Designing a nanobody against a UPF0033 domain-containing protein

Target, a UPF0033 domain-containing protein from Gammaproteobacteria: MAERILDASGLRCPMPLLKTKLELSSMLPGEELEVIATDAGSARDIPAFLKLSKHQLVSSTEADGCFRFVIKCGG

Starting nanobody, numbered sequentially rather than by an antibody scheme: QLQLVESGGGLVQAGGSMRLSCAASGSISGYFTGWHRQAPGKQRELVAAIFDGNIYYDDSVKGRFTISRDNTKNTVYLQMNSLKVEDTAVYYCARHHYYYPDLDYWGQGTQVTVSS

A model of the two together, with the target as the first chain:
Amino acid sequence: MAERILDASGLRCPMPLLKTKLELSSMLPGEELEVIATDAGSARDIPAFLKLSKHQLVSSTEADGCFRFVIKCGG
Amino acid sequence: QLQLVESGGGLVQAGGSMRLSCAASGSISGYFTGWHRQAPGKQRELVAAIFDGNIYYDDSVKGRFTISRDNTKNTVYLQMNSLKVEDTAVYYCARHHYYYPDLDYWGQGTQVTVSS
């Protein structure tokens, strides 16, 4: 399990993305962040952001309208 | 290079109000723009942000602070009401690119001090 959790549930696009970016910018490389979002735009935007970044998407799951991303900070 | 200049900070008594301004040297339309603050010995935290009509406030400031912007003047404002001693911090204006943090720009900050 990631030791840091960002609960962005209930926030609308694009706020889960902004909060994810800001959280990762305060982290050390190798640390893991779990992001919880309920917004469908986030299911598109967060992985798209990660492909353009140094961060690694470790896992992505969806259940009951809840999207969970585990991200490894890459610097 | 985009420059952000904060103004309006200072000393205010608890319960008082203050308005911060952030003048940008270029367009802020199409970006996240917002306010962060950093209290002594604490990490910088997002206070409020605006993007394309969507507005976010941290729970600690909801109902007391209002963010707005004027795209024709490239200026972002933070109206702070019912100020508390806990609001004491350096307040930074920022413009965040949607994806790339390398393209984020920050102001130099303005001190807000709330006395009891």

All structures and binding effects here are computed predictions, and experiments might show something different.

1. In the binder's CDR3, changing tyrosine 98 to asparagine and tyrosine 99 to glutamine weakened predicted binding. Tyr98 had rested against target Pro14, Leu17 and Asp45, hydrogen bonding to the last, while Tyr99 had covered target Leu17, Ala48, Phe49 and Leu52. The variant could not be placed reliably. Small amides were probably poor substitutes for rings on this largely hydrophobic surface.

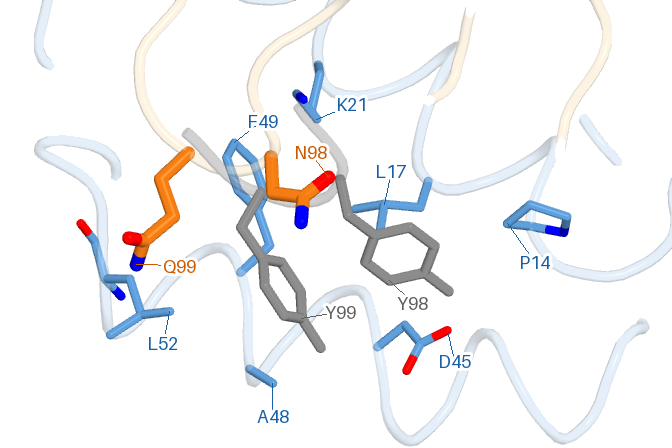
Tyrosine 98 to asparagine and tyrosine 99 to glutamine, laid onto the earlier pose, with old side chains gray, new ones orange and target residues, including Leu17, Asp45 and Phe49, blue. These views use one predicted model apiece and draw its polar contacts as dashes; the text counts only contacts that most of the models share.

2. In terms of predicted binding, tyrosine 99 to phenylalanine left the binder on par with the starting design, which was retained. Phe99 kept the same target neighbors and added Asp45, and binder Tyr98 reached target Cys13. The hydroxyl at 99 therefore seemed dispensable.

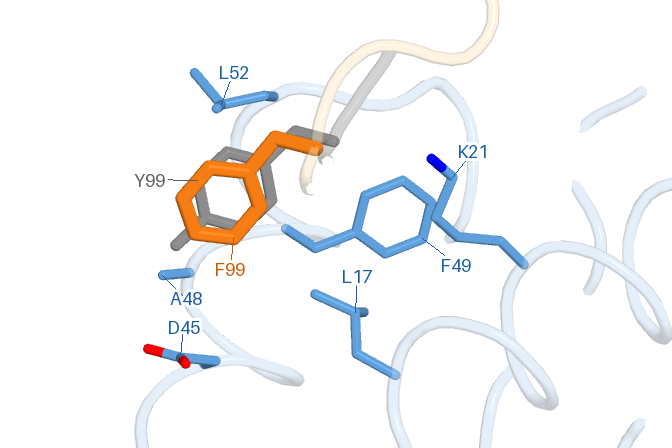
Tyrosine 99 to phenylalanine, with target Leu17, Asp45, Ala48, Phe49 and Leu52.

3. Phenylalanine 32 to leucine plus tyrosine 99 to phenylalanine, versus the starting design: the predicted advantage went to the variant, and both changes were carried forward. Leu32 in CDR1 met target Pro14 and Leu18 as the ring had, and position 99 kept its partners. Binder Ala49, Tyr98 and Pro101 gained contacts with target Met15, Cys13 and Lys21, respectively. Since Phe99 alone had tied, the leucine likely made the difference, perhaps by letting the surfaces settle closer.

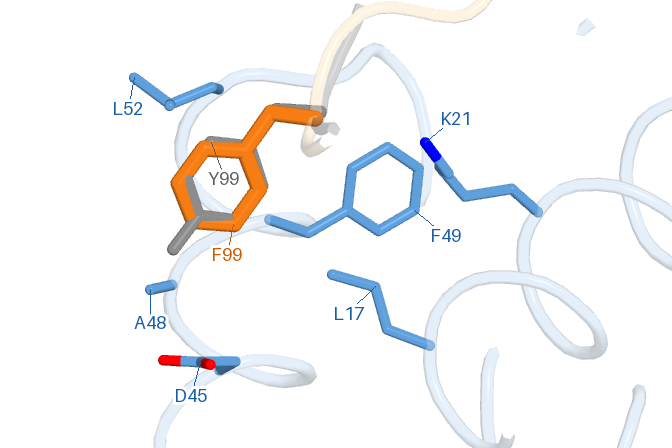
Tyrosine 99 to phenylalanine, beside target Leu17, Ala48, Phe49 and Leu52.

4. Compared with the best design so far, the variant with asparagine 54 to aspartate and tyrosine 98 to aspartate ranked far lower for predicted binding. Asn54 in CDR2 had hydrogen bonded to target Arg12, and Tyr98 to target Asp45. No dependable pose emerged. Replacing a well-packed ring with a negative charge beside Asp45 was a plausible cause, though neither change was tested alone.

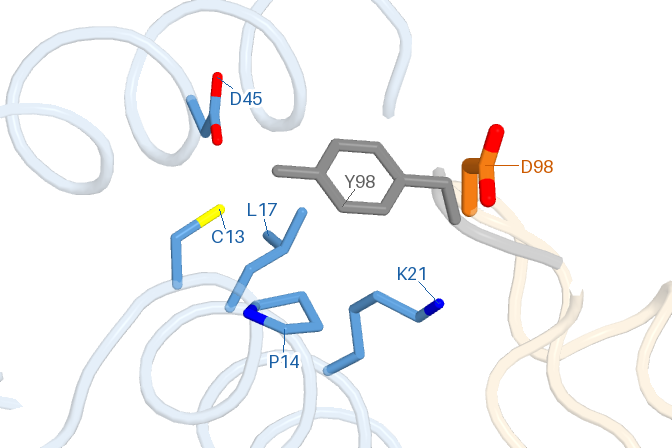
Tyrosine 98 to aspartate, with target Cys13, Pro14, Leu17 and Asp45.

5. In CDR1 and CDR3, leucine 32 to tyrosine and proline 101 to arginine greatly weakened modelled binding. Leu32 had touched target Pro14 and Leu18, and Pro101 had leaned on target Lys21. The new arrangement was uncertain, but tyrosine may have crowded its site, and arginine may have been repelled by the lysine.

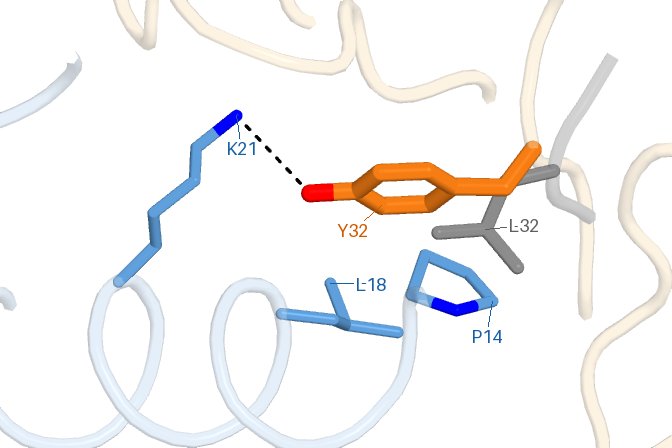
Leucine 32 to tyrosine, with target Pro14, Leu18 and Lys21.

6. As far as predicted binding went, threonine 33 to methionine made the binder superior to the best design so far, and it was kept. Neither residue at this CDR1 position made lasting contact with the target, so direct contacts did not explain the gain. Binder Asn54 did acquire a hydrogen bond to the backbone of target Cys13, suggesting an indirect effect on how the loops sat.

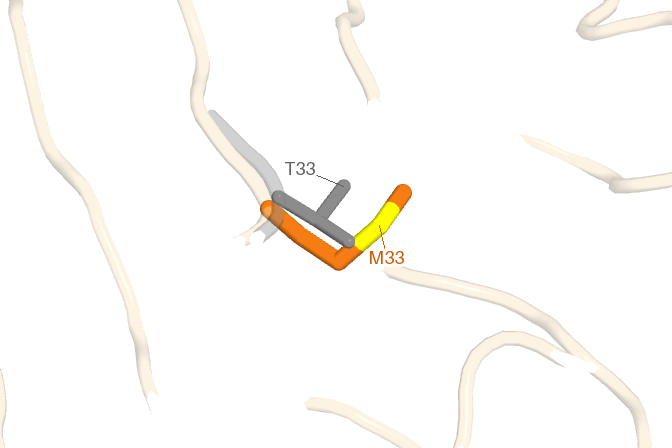
Threonine 33 to methionine, with no target residue near enough to be drawn.

7. Leucine 32 to proline plus phenylalanine 99 to tryptophan, against the best design so far: a large predicted advantage for the existing design. Pro32 held target Pro14 but lost Leu18, while Trp99 traded target Leu52 for Asp45 and Ala48. Binder Phe51 gained target Cys13, and binder Tyr56 stopped packing against target Lys19. Proline may have distorted CDR1, or the larger ring may have shifted the binder.

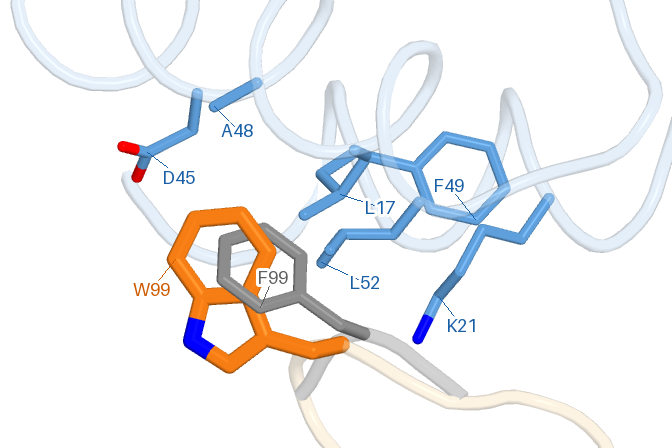
Phenylalanine 99 to tryptophan, with target Leu17, Asp45, Ala48, Phe49 and Leu52.

8. Set beside the best design so far, the variant with phenylalanine 99 to proline and proline 101 to serine ranked far lower for computed binding. Phe99 had covered target Leu17, Phe49 and Leu52, with Pro101 against target Lys21. There was no trustworthy pose to inspect, but removing the ring and relocating a proline probably cost CDR3 both hydrophobic surface and shape.

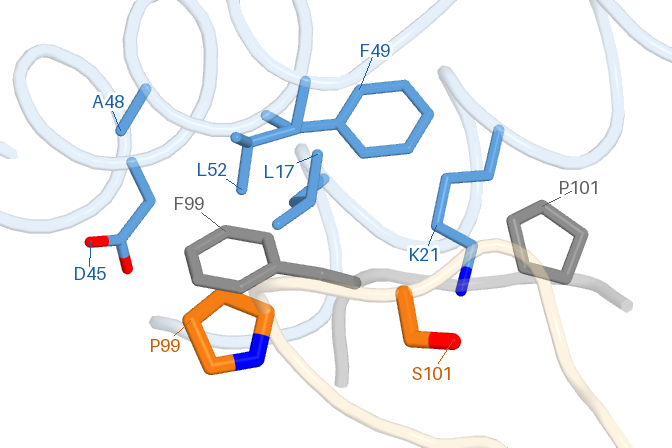
Phenylalanine 99 to proline and proline 101 to serine, with target Leu17, Lys21, Phe49 and Leu52.

9. In CDR2 and CDR3, tyrosine 56 to arginine and phenylalanine 99 to isoleucine sharply reduced predicted binding. Tyr56 had lain against target Leu11, Met15 and Lys19 and hydrogen bonded to that lysine. The variant's placement was unresolved. Arginine presumably brought like charges together, and isoleucine may have covered target Leu17 and Phe49 less well than a ring.

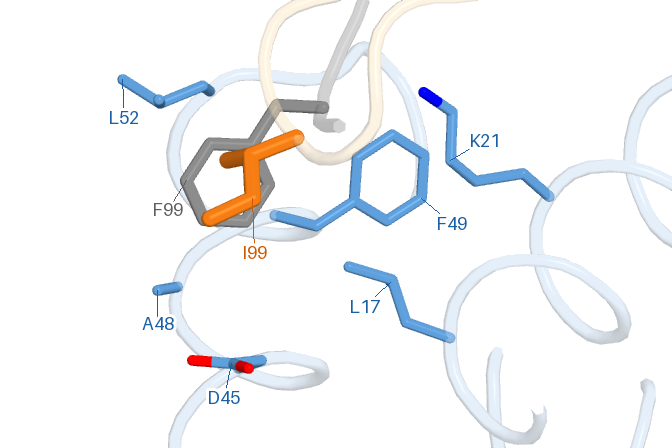
Phenylalanine 99 to isoleucine, with target Leu17, Phe49 and Leu52.

10. For expected binding, leucine 32 to tyrosine with phenylalanine 51 to leucine made the binder far inferior to the best design so far. Both Leu32 and the CDR2 residue Phe51 had pressed against target Pro14, and the variant had no convincing pose. Proline packs well against aromatic faces, so losing Phe51 may have hurt, although Tyr32 had also featured in an earlier large loss.

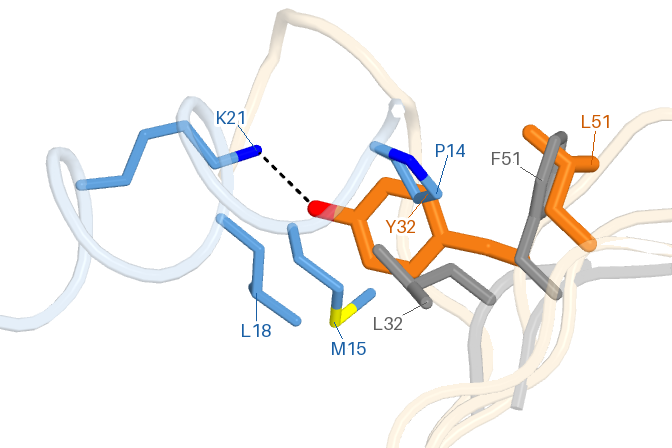
Leucine 32 to tyrosine and phenylalanine 51 to leucine, with target Pro14, Met15 and Leu18.

11. Leucine 32 to isoleucine plus tyrosine 100 to aspartate, versus the best design so far: the prediction favored the variant, and both changes were kept. Ile32 retained target Pro14 but not Leu18. In CDR3, Tyr100 had touched target Leu52, whereas Asp100 only grazed target Lys21. Binder Phe99 and Pro101 also lost their packing against Leu52 and Lys21, respectively. These thinner contacts did not explain the gain, although attraction between aspartate and lysine may have contributed.

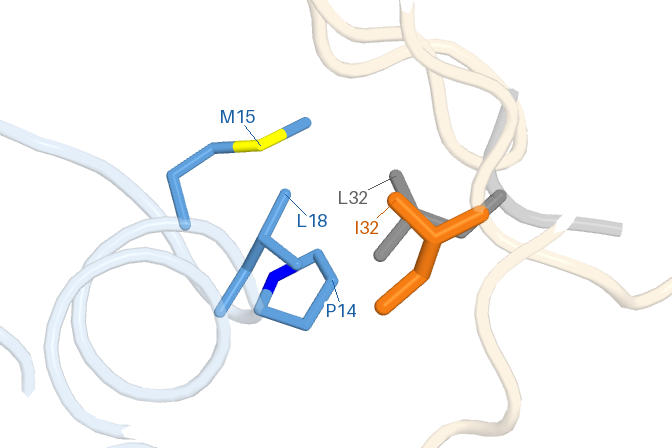
Leucine 32 to isoleucine, with target Pro14, Met15 and Leu18.

12. Benchmarked against the best design so far, the isoleucine 50 to phenylalanine variant ranked lower for predicted binding. This CDR2 position only brushed target Met15 before and after, so the contacts offered no explanation. The bulkier ring may have fitted poorly within the nanobody itself.

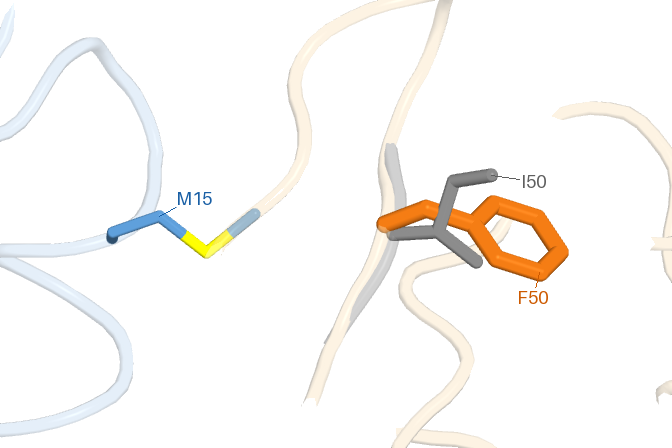
Isoleucine 50 to phenylalanine, with target Met15.

13. Also in CDR2, isoleucine 55 to valine weakened computed binding. Ile55 had made only glancing contact with target Met15, and Val55 had no persistent partner. Next door, binder Asn54 lost its hydrogen bonds to target Arg12 and the Cys13 backbone, which suggested that isoleucine helped hold its neighbor in position.

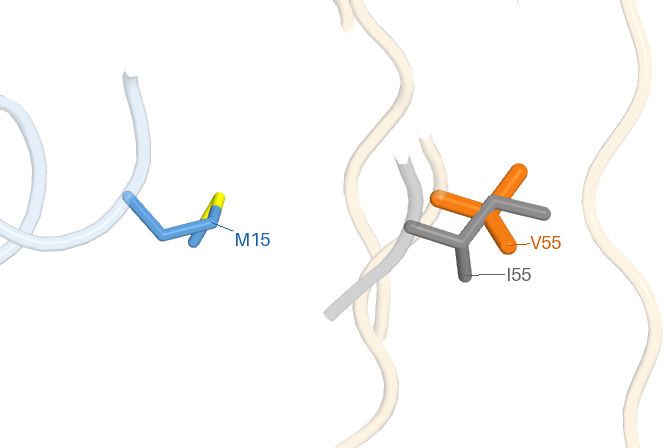
Isoleucine 55 to valine, with target Met15.

14. In terms of modelled binding, asparagine 54 to tyrosine with histidine 96 to tyrosine left the binder far behind the best design so far. Tyr54 lay against target Arg12, Pro14 and Met15 but lacked the asparagine's hydrogen bonds. Tyr96 in CDR3 kept target Leu18 and added Leu22, and binder Asp104 formed a salt bridge with target Lys21. The added contacts apparently could not replace those hydrogen bonds, though either change could have contributed.

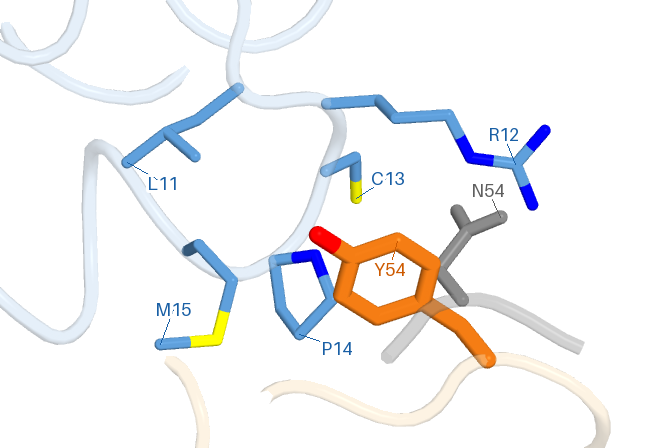
Asparagine 54 to tyrosine, with target Arg12, Cys13, Pro14 and Met15.

15. Phenylalanine 51 to tyrosine plus asparagine 54 to glycine, against the best design so far: the predicted advantage stayed with the existing design. Tyr51 kept target Pro14 and added Met15, but Gly54 gave up target Arg12 and Cys13. CDR3 gained contacts with target Lys21, while binder Tyr98 and Phe99 came away from target Asp45. Lost hydrogen bonds at both 54 and 98 were a plausible cause.

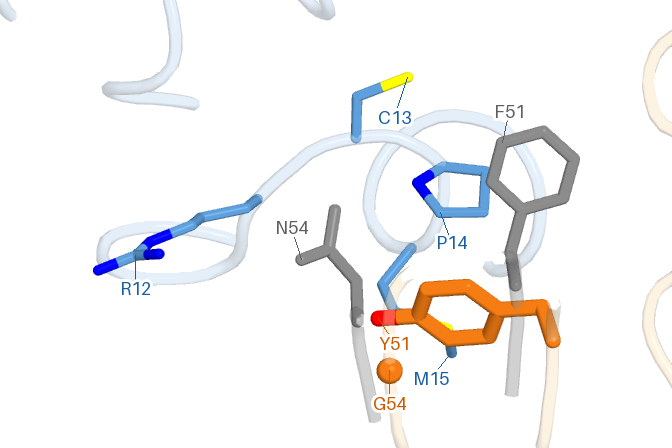
Phenylalanine 51 to tyrosine and asparagine 54 to glycine, with target Arg12, Cys13, Pro14 and Met15.

16. Relative to the best design so far, the tyrosine 56 to leucine variant ranked lower for predicted binding. Leu56 still reached target Leu11, Met15 and Lys19, but could not hydrogen bond to the lysine. This site seemed to prefer a hydrophobic ring with a polar tip over a purely nonpolar side chain.

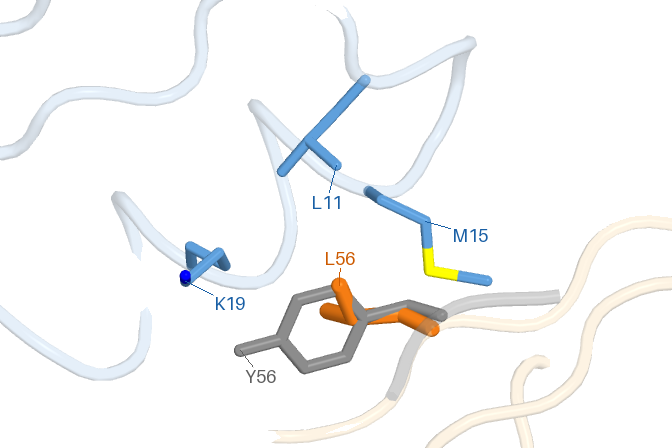
Tyrosine 56 to leucine, with target Leu11, Met15 and Lys19.

17. In CDR2 and CDR3, isoleucine 55 to threonine and proline 101 to aspartate greatly weakened expected binding. Pro101 had only skimmed target Lys21 and Phe49, whereas Asp101 formed a salt bridge with the lysine. However, Thr55 lost the light touch on target Met15, and binder Asn54 lost its hydrogen bonds, just as with valine at 55. That disruption, perhaps with a more flexible CDR3, probably outweighed the new charge pair.

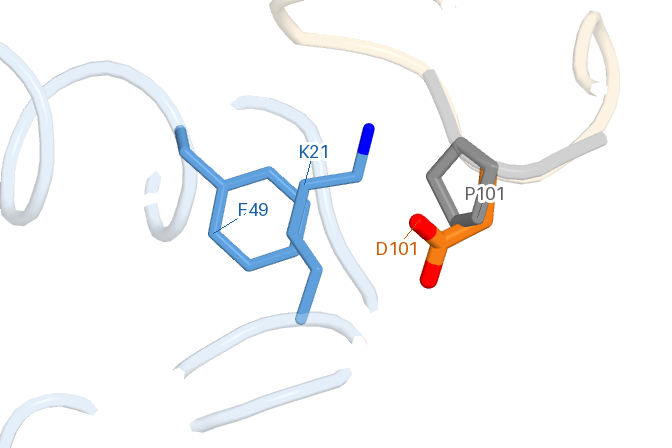
Proline 101 to aspartate, with target Lys21 and Phe49.

18. For predicted binding, tyrosine 56 to histidine with phenylalanine 99 to leucine made the binder inferior to the best design so far. His56 retained only target Met15, and Leu99 kept target Phe49 while losing Leu17, Asp45 and Ala48. Among other shifts, binder Tyr98 lost its backbone hydrogen bond to target Lys21, which paired with binder Asp104. Both smaller side chains appeared to underfill their sites.

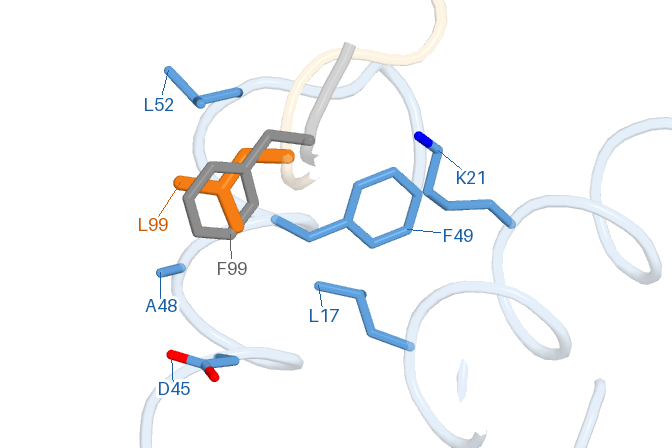
Phenylalanine 99 to leucine, with target Leu17, Asp45, Ala48 and Phe49.

19. Compared with the best design so far, the asparagine 54 to tryptophan variant ranked far lower for computed binding. Trp54 rested against target Arg12 without hydrogen bonding to it or to Cys13, and binder Tyr56 lost its packing against target Lys19. New CDR3 contacts with target Cys13 and Lys21 evidently did not compensate. As a lone change, this gave the clearest sign that position 54 suited a compact hydrogen-bonding side chain.

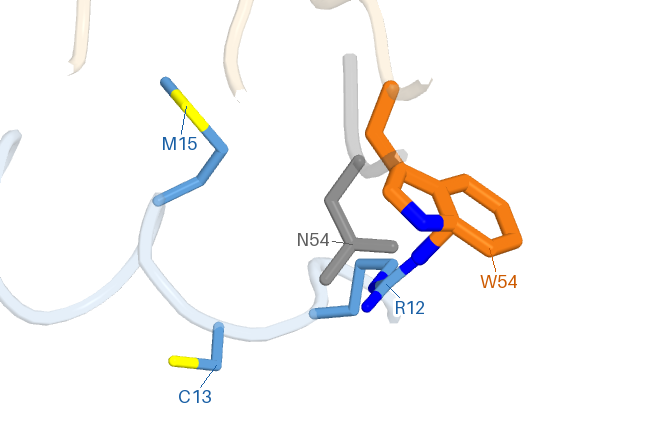
Asparagine 54 to tryptophan, with target Arg12, Cys13 and Met15.

The best design overall was design 11: QLQLVESGGGLVQAGGSMRLSCAASGSISGYIMGWHRQAPGKQRELVAAIFDGNIYYDDSVKGRFTISRDNTKNTVYLQMNSLKVEDTAVYYCARHHYFDPDLDYWGQGTQVTVSS

It differed from the start by phenylalanine 32 to isoleucine, threonine 33 to methionine, tyrosine 99 to phenylalanine and tyrosine 100 to aspartate. Its predicted binding was far better than the starting nanobody's, and its interface was modelled with moderate confidence.

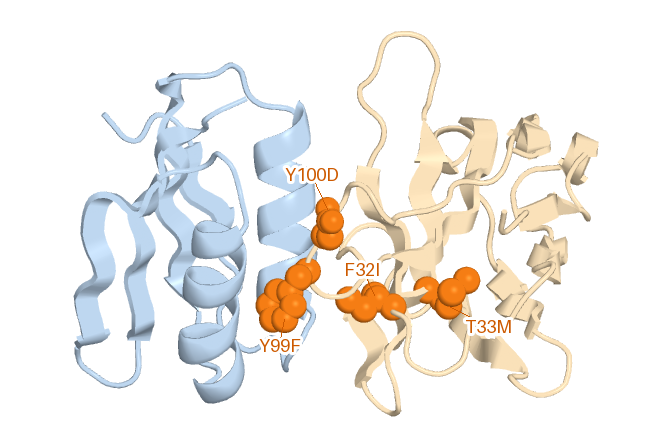
The whole final complex, with the target pale blue, the binder pale orange and side chains that differ from the start as orange spheres.

For this target, the predictions favored aromatic rings in CDR3: Tyr98 against target Pro14 and Leu17 with a hydrogen bond to Asp45, and phenylalanine or tyrosine at 99 over target Leu17, Ala48 and Phe49. In CDR2 they favored Asn54, bonding to the target loop at Arg12 and Cys13, and Tyr56, covering target Leu11 and Met15 while bonding to Lys19. The leading designs met target Pro14 with Phe51 and a leucine or isoleucine at 32. Met33, Ile50 and Ile55 were preferred despite little or no target contact, while Asp100 was only tested alongside Ile32. Binder His96 against target Leu18, the His97 backbone at target Lys21, Ala49 against target Met15, and framework His36 and Leu46 against target Leu22 completed the interface, though none was varied alone.

The predictions argued against bulky rings at 50 or 54 and smaller side chains at 55 or 56. On the weaker evidence of paired changes, they also disfavored removing the rings at 98 or 99, tryptophan at 99, tyrosine or proline at 32, and replacing Pro101. Extra contacts, even a salt bridge to target Lys21, never rescued a design that had given up the hydrogen bonds of binder Asn54.